# A nanobody mutation series against a Flavobacterium DUF6916 protein

The target is a DUF6916 domain-containing protein from Flavobacterium.

Target sequence: MDITLLSVNNFNSLLNTIFVIKISEEVQLDAELISATEFNSYSPLERTPFSLVFRTQQKDEYYEQGIFTVIHPQEGNLELFLTPLGFDEVGMKYEAVFS

Starting nanobody, numbered sequentially along the chain: QVQLVETGGGLVQPGGSLRLSCTASGFTFPPDFMRWVRQAPGKGLEWLSGISQDSRVITYADSVKGRFTISRDNAKNTLYLQMNSLQPDDTAVYFCAALVLDEVEGLGYLFGMYYWGQGTQVTVSS

Modelled complex:
């Protein structure tokens, strides 16, 4: 997938599906796409960006922000800059922001 | 209503320091994630640093790592950015941004909202 051509609508149909975050050649994490939303009207941005939130099942450790290959078994691969947001009751959440 | 207000910007000489503050109001709970973002003249946004609600997760862009320190005080609803060793390339409008994730009941997924302040100007010049 070419992320410069994508919109939030492309990801709405993929909500609650499982992606794979490739941390390294040896480390992969299953991650559920749990949110795909546009930023609200208070934004200083010239266009409305959107964000994706992926949730892993990590309980205590997480990976620092960086560029990772994010794989959907049916839709293909994306190179996404992911930022760890913090844990919830399921695991660690990671965000990608498209502007 | 939800509001973020940045303060602490100004003119500083190269090598100097500034501390930015962002006061949040109107949130029911502290935001799940807060960050600093800057926009230099004629450039796009640069996401600088972020901090989780409990301050256990902290991120920095490589461009500021080691020079900038993010922190938050939830009792005061305030986000901070301590900026040291400032250089002319750090000249920008600095924005505070807050992410709130809320569970959509019955649907099993989260809904996120980013809120932004109006920004504060930082100018590094001799």
């Amino acid at each position: 997938m070419d992320i410069t051509l994508l919109s939030v609508n492309n990801f709405n149909s993929l909500l609650n599906t499982i992606f794979v975050i490739k941390i390294s050649e040896e480390v992969q994490l299953d991650a559920e796409l749990i949110s795909a939303t546009e930023f609200n009207s208070y934004s200083p941005l010239e266009r409305t960006p959107f964000s994706l939130v992926f949730r892993t099942q990590q309980k205590d450790e997480y990976y620092e922000q960086g560029i990772f290959t994010v794989i959907h078994p049916q839709e293909g691969n994306l190179e996404l800059f992911l930022t760890p947001l913090g844990f919830d009751e399921v695991g660690m959440k990671y965000e990608a922001v498209f502007s | 209503q939800v509001q973020l207000v940045e303060t602490g910007g100004g003119l500083v000489q190269p090598g100097g320091s500034l501390r930015l503050s962002c006061t949040a109001s109107g949130f029911t709970f502290p935001p799940d994630f807060m960050r600093w973002v800057r926009q230099a003249p004629g450039k796009g946004l640069e996401w600088l640093s972020g901090i989780s609600q409990d301050s256990r997760v902290i991120t920095y862009a490589d461009s500021v790592k080691g020079r900038f320190t993010i922190s938050r005080d939830n009792a005061k609803n305030t986000l901070y950015l301590q900026m040291n060793s400032l250089q002319p390339d750090d000249t920008a409008v600095y924005f505070c941004a807050a992410l709130v994730l809320d569970e959509v009941e019955g649907l099993g997924y989260l809904f996120g909202m980013y809120y932004w302040g109006q920004g504060t100007q930082v100018t590094v010049s001799s």

All structures and binding outcomes below are computational predictions, not measurements.

## Step 1: L101I

Binder L101, in CDR3, rests against target K93. With isoleucine here, predicted affinity is essentially unchanged, and the starting design remains the reference. I101 keeps the contact and adds target V53, while the pose shifts and the backbone of binder G112 hydrogen-bonds to target S35. Either aliphatic isomer appears to suit the site.

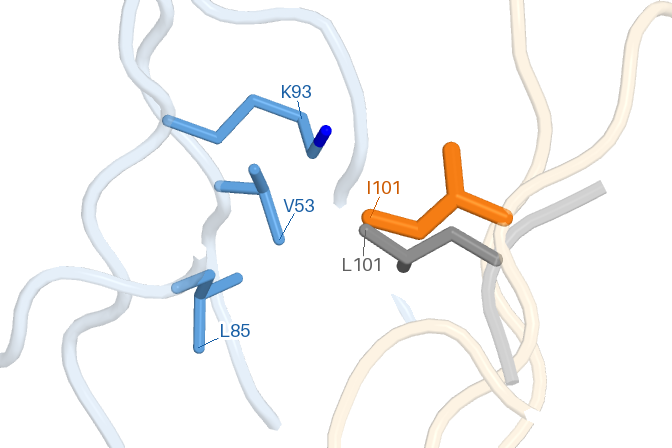
L101I with target V53, L85 and K93, showing the old side chain in gray, the new one in orange and target residues in blue. The close-ups each come from a single predicted structure, whose polar contacts are dashed; the text follows the consensus of the predictions, so the two can differ.

## Step 2: R56H

Binder R56, in CDR2, only grazes target Y62 and F87. The histidine variant ranks lower and is set aside. It has no reliably modelled pose, so the cause is uncertain, although the length or positive charge of arginine may matter.

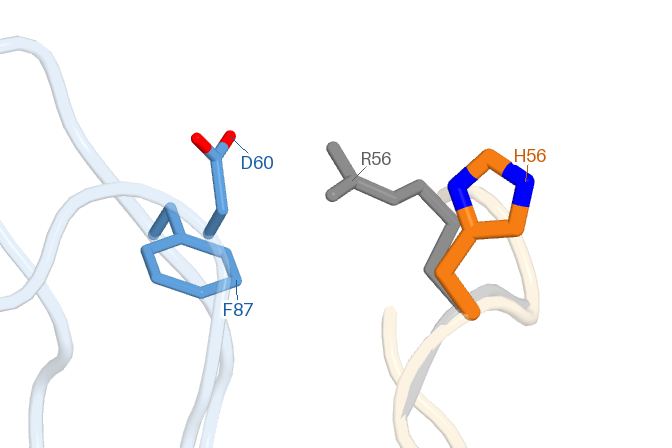
R56H laid onto the reference pose, with target D60 and F87.

## Step 3: M113N

In CDR3, binder M113 lies against target N40. Predicted affinity rises with asparagine, and M113N enters the reference. N113 makes no persistent target contact, so no new interaction explains the gain. A smaller polar residue may simply be easier to accommodate than methionine.

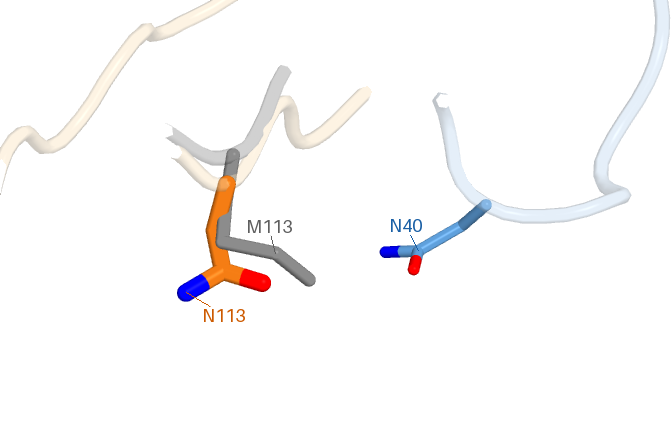
M113N with target N40.

## Step 4: F33W

Binder F33, in CDR1, makes a hydrophobic contact with L85 on a target strand. The tryptophan variant is predicted to bind far worse and is dropped. No dependable pose emerges. The larger indole may not fit the space that phenylalanine occupies.

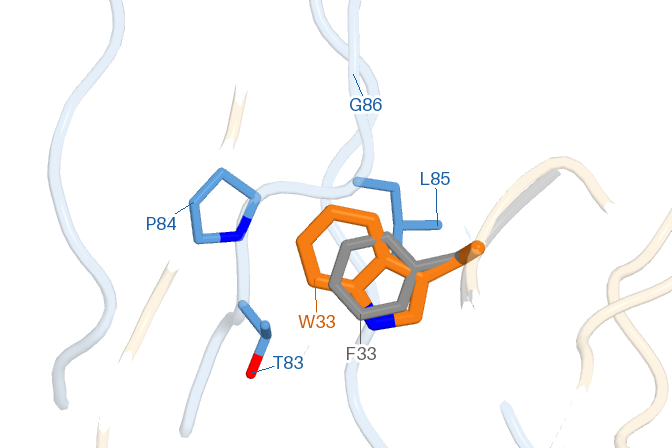
F33W superimposed on the reference pose, with target T83, P84, L85 and G86.

## Step 5: G112D

Binder G112, in CDR3, hydrogen-bonds through its backbone to target T37. Aspartate leaves the ranking about level, and the reference keeps glycine. D112 has no stable target contact, and binder L110 loses its packing and backbone pairing with target I34. Binder W47 meanwhile gains a contact with target V97, which may offset these losses.

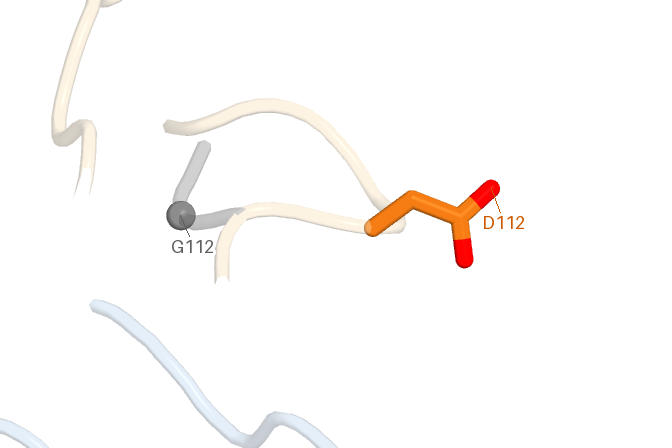
G112D, with the previous binder laid onto the new pose.

## Step 6: F33Y

This mutation adds a hydroxyl to binder F33, the ring that meets target L85. Predicted affinity falls sharply, and phenylalanine stays. The variant cannot be placed with confidence. Together with F33W, this suggests a snug nonpolar site with little tolerance for added bulk or polarity.

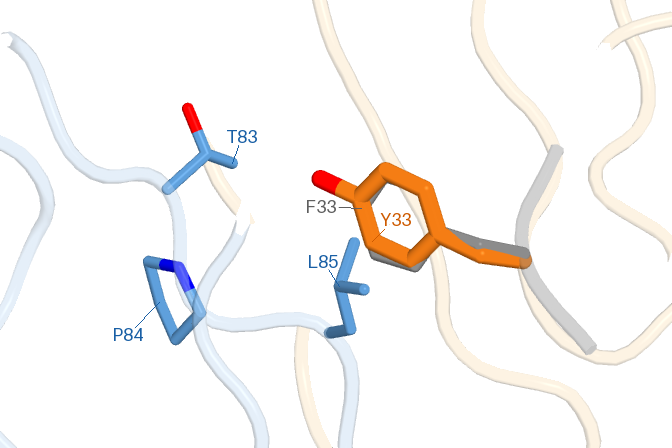
F33Y overlaid on the reference pose, with target T83, P84 and L85.

## Step 7: T59A

Binder T59, in CDR2, sits against target Q65, T83 and P84. With alanine, predicted binding is much weaker, and the reference stands. There is no reliable pose to inspect. Alanine lacks threonine's hydroxyl and branching methyl, a pair that plausibly suits this partly polar, partly nonpolar patch.

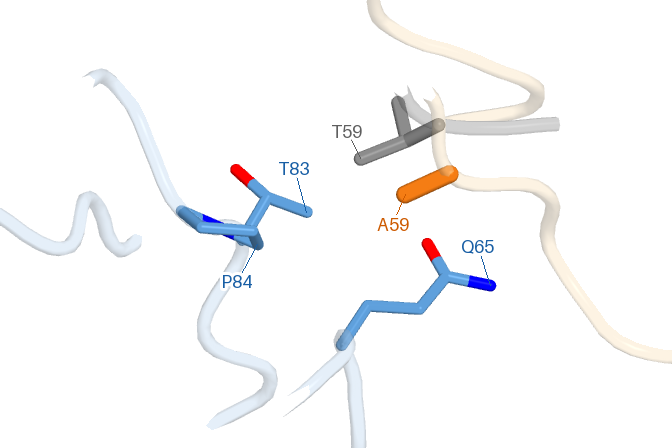
T59A with target Q65, T83 and P84.

## Step 8: R56F

In the current reference, binder R56 makes only a glancing contact with target Y62. The phenylalanine variant ranks far lower and is discarded. Its pose is unresolved, and so slight a contact does not explain the loss. Both histidine and phenylalanine replace a flexible cation with a ring, which may be the shared problem.

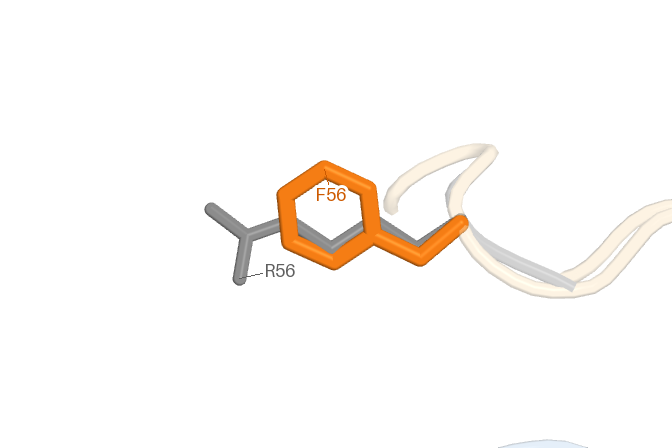
R56F laid onto the reference pose.

## Step 9: G112A

Alanine adds a methyl group at binder G112, whose backbone bonds to target T37. The variant is predicted to bind better, and the reference becomes G112A/M113N. A112 retains the hydrogen bond and also packs against target T37, although binder L101 loses a contact with target V53. A methyl probably fills a small gap and steadies the loop, whereas the larger, charged aspartate gives up the bond.

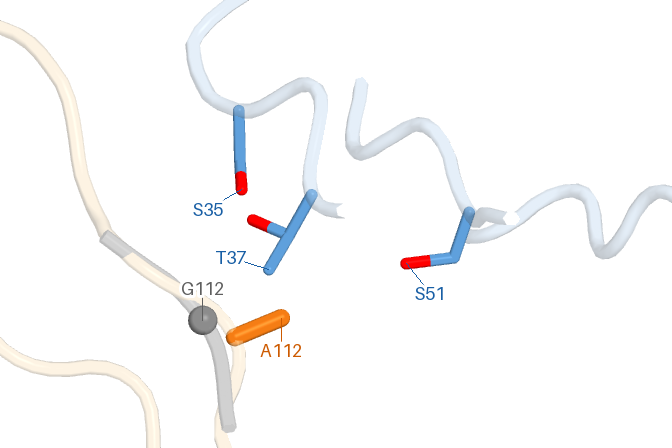
G112A with target S35, T37 and S51.

## Step 10: L99H

Binder L99, in CDR3, joins binder F33 in covering target L85. Histidine causes a steep fall in predicted affinity and is not retained. H99 still touches target L85 and adds packing and a hydrogen bond with target E95, while binder F111 gains a contact with target T37. These additions do not explain the result. Burying a polar ring at a hydrophobic site may cost more than the bond returns.

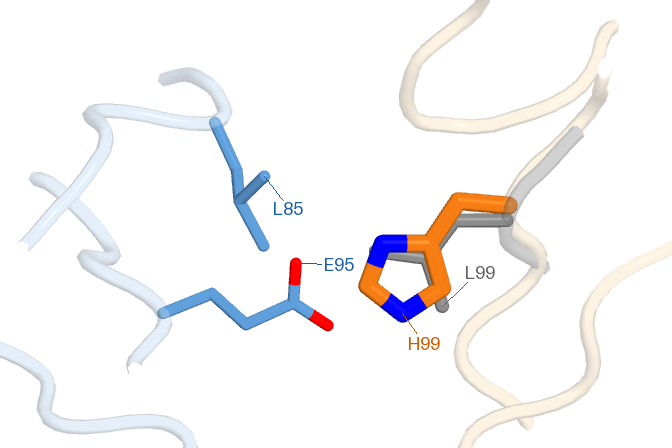
L99H with target L85 and E95.

## Step 11: L110F

Binder L110, in CDR3, packs against target I34, pairs with its backbone and makes a further backbone hydrogen bond to target S35. Predicted binding is stronger with phenylalanine, making L110F/G112A/M113N the reference.

F110 preserves all these interactions. The backbone bond to target N16 passes from binder G108 to L107, and binder T59 loses a hydrogen bond to target Q65. The broader ring may cover target I34 more fully without disturbing the backbone pairing.

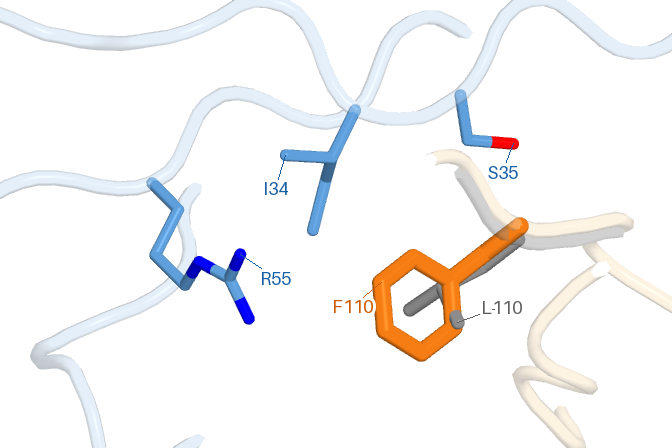
L110F with target I34, S35 and R55.

## Step 12: S52G

Binder S52, in CDR2, brushes target L85 and G86. The glycine variant ranks about the same and is not adopted. G52 stays in marginal contact with target L85. Binder R56 gains a backbone bond to target Y62 and binder V57 reaches target L85, but binder A112 no longer packs against target T37. The serine side chain seems to contribute little overall.

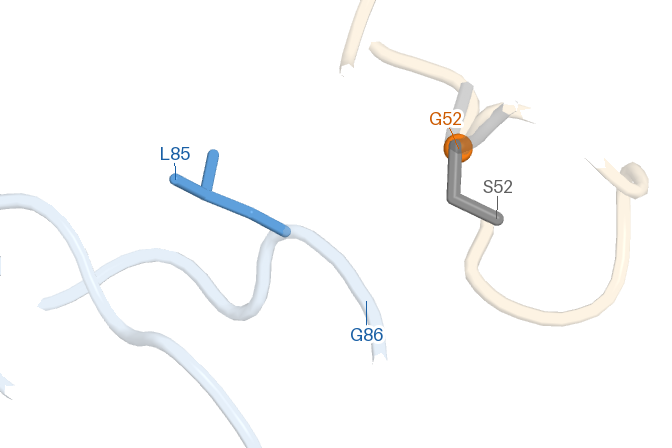
S52G with target L85 and G86.

## Step 13: L101E

Glutamate replaces binder L101, which lies against target K93. Predicted binding is far weaker, so leucine remains. No trustworthy pose is obtained, and hence no evidence of a salt bridge. Since isoleucine is tolerated, this position probably uses the hydrocarbon stem of the lysine, where a partly buried carboxylate would be costly.

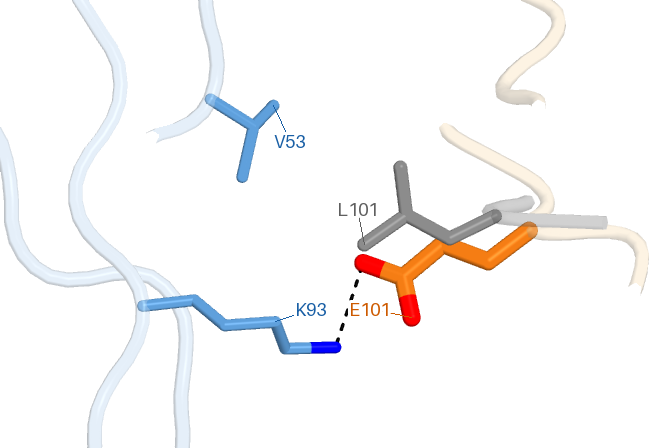
L101E with target V53 and K93.

## Step 14: Y114I

Binder Y114, in CDR3, rests on target F39 and hydrogen-bonds to target E95. With isoleucine the design ranks much lower, and tyrosine is kept. I114 still meets target F39, but the hydrogen bond is gone and the pose shifts. Tyrosine likely suits the site by offering a ring to the phenylalanine and a hydroxyl to the glutamate.

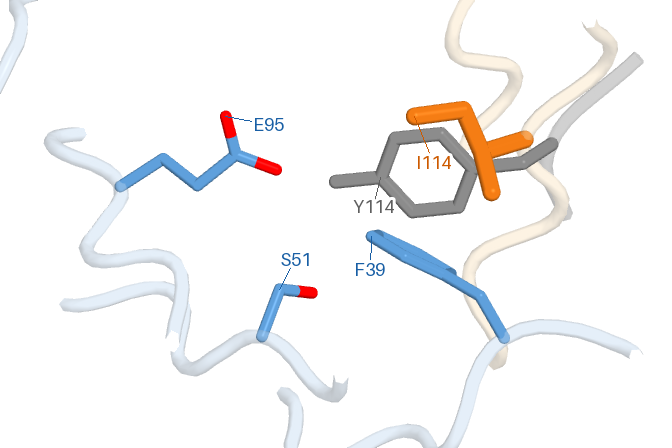
Y114I with target F39, S51 and E95.

## Step 15: G108S

Binder G108, in CDR3, lightly touches target N16 and E32. Predicted affinity holds steady with serine, leaving the reference as it is. S108 takes over the backbone bond to target N16 from binder L107, apparently an even trade. Binder framework residues L45, F95 and W116 also gain contacts with target L45, P44 and S43, respectively, without evident benefit.

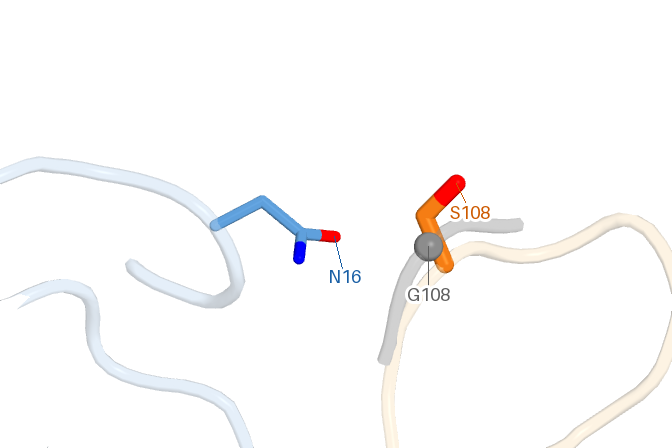
G108S with target N16.

## Step 16: G108N

Asparagine replaces the same binder glycine, at the fringe of target N16 and E32. The variant is predicted to bind about as well as the reference and is not carried forward. The backbone bond to target N16 again moves from binder L107 to position 108. Because this bond uses the main chain, the choice among these small residues may matter little.

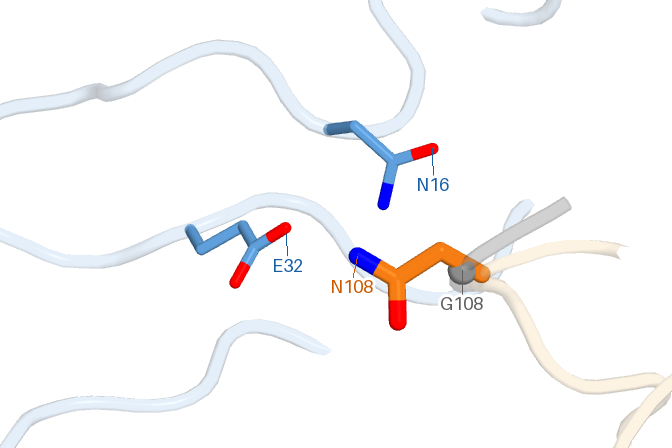
G108N with target N16 and E32.

## Step 17: F111W

Binder F111, in CDR3, skims target S35 and T37. Predicted affinity falls a long way with tryptophan, and the mutation is dropped. W111 has only marginal contact with target S35, A36 and T37. Binder A112 loses its packing against target T37, while binder L45 meets target L45 and binder W116 meets target S43 and P44. The bulkier ring may unsettle neighboring CDR3 residues, but the contacts do not account for so large a loss.

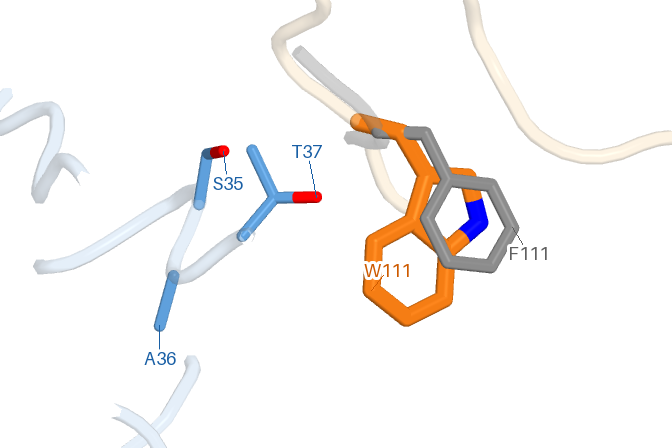
F111W with target S35, A36 and T37.

## Step 18: V57M

Binder V57, in CDR2, nestles against target Y62 and P84. The methionine variant is predicted to bind worse, so valine stays. M57 keeps target Y62 but exchanges P84 for M92. Binder W47 gains a contact with target V97, binder T59 regains its bond to target Q65, and the bond to target N16 returns to binder G108. A compact, branched side chain may fit against the proline better than a long, flexible one.

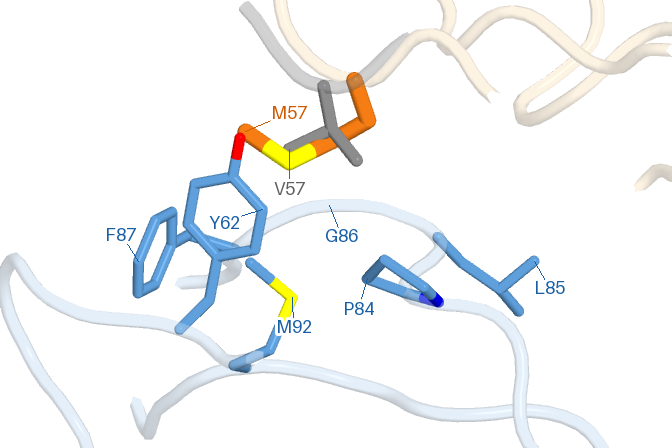
V57M with nearby target residues, including Y62, P84 and M92.

## Step 19: R56K

Lysine replaces binder R56, which lies just within reach of target Y62 and F87. The ranking hardly moves, and the reference retains arginine. K56 only grazes target Y62. Set beside histidine and phenylalanine, this suggests a preference for a flexible, positively charged side chain, although no salt bridge is seen here.

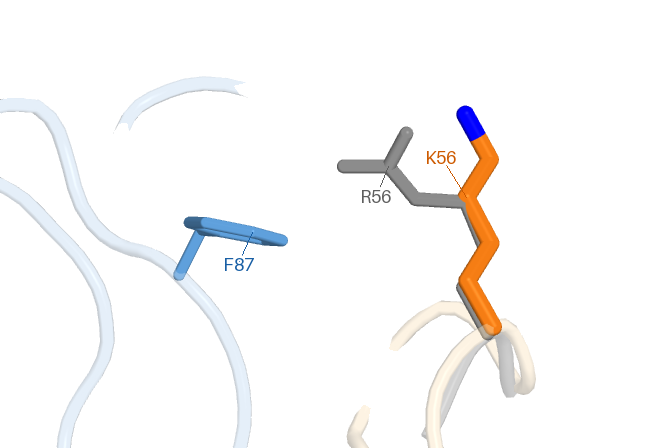
R56K with target F87.

## The final design: L110F/G112A/M113N

The best design carries L110F/G112A/M113N, all in CDR3. It ranks far higher than the start, and its interface is predicted with moderate confidence.

Final sequence: QVQLVETGGGLVQPGGSLRLSCTASGFTFPPDFMRWVRQAPGKGLEWLSGISQDSRVITYADSVKGRFTISRDNAKNTLYLQMNSLQPDDTAVYFCAALVLDEVEGLGYFFANYYWGQGTQVTVSS

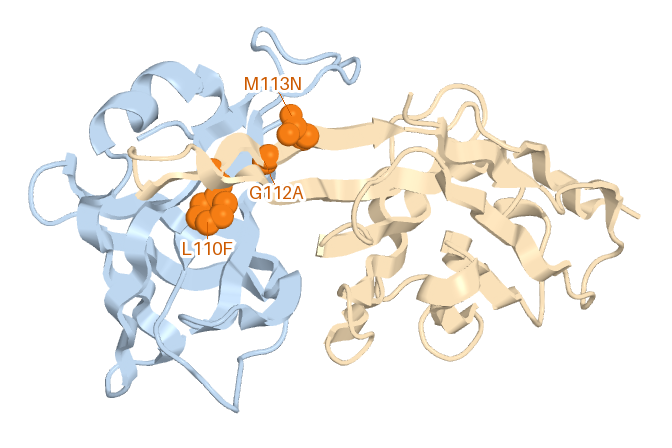
The final complex, with the target in pale blue, the binder in pale orange and side chains that differ from the start as orange spheres.

## What the target favors in a binder

The predictions favor a CDR3 whose backbone hydrogen-bonds along the target strand at I34, S35 and T37. In the binder, phenylalanine is preferred to leucine at 110, alanine to glycine or aspartate at 112, and asparagine to methionine at 113. Binder Y109, which is not varied, extends this patch over target L15, N16 and I34.

Around target P84 and L85, predicted binding benefits from closely fitted, mostly nonpolar side chains: binder F33, V57, T59 and L99. Binder position 101 suits leucine or isoleucine against target K93. Target E95 takes a hydrogen bond from binder Y114, whose ring also covers target F39, and forms a salt bridge with binder R35, which is likewise not varied. At the periphery, binder position 56 favors arginine or lysine, while 52 and 108 tolerate the small residues tried.

In the binder, the predictions argue against enlarging the rings at 33 or 111, placing histidine at 99 or glutamate at 101, and putting a ring at 56. They also disfavor lengthening V57, trimming T59 and replacing Y114 with isoleucine. Added contacts alone are a poor guide to predicted affinity, which here appears to depend more on fitting side chains closely while preserving the CDR3 backbone bonds.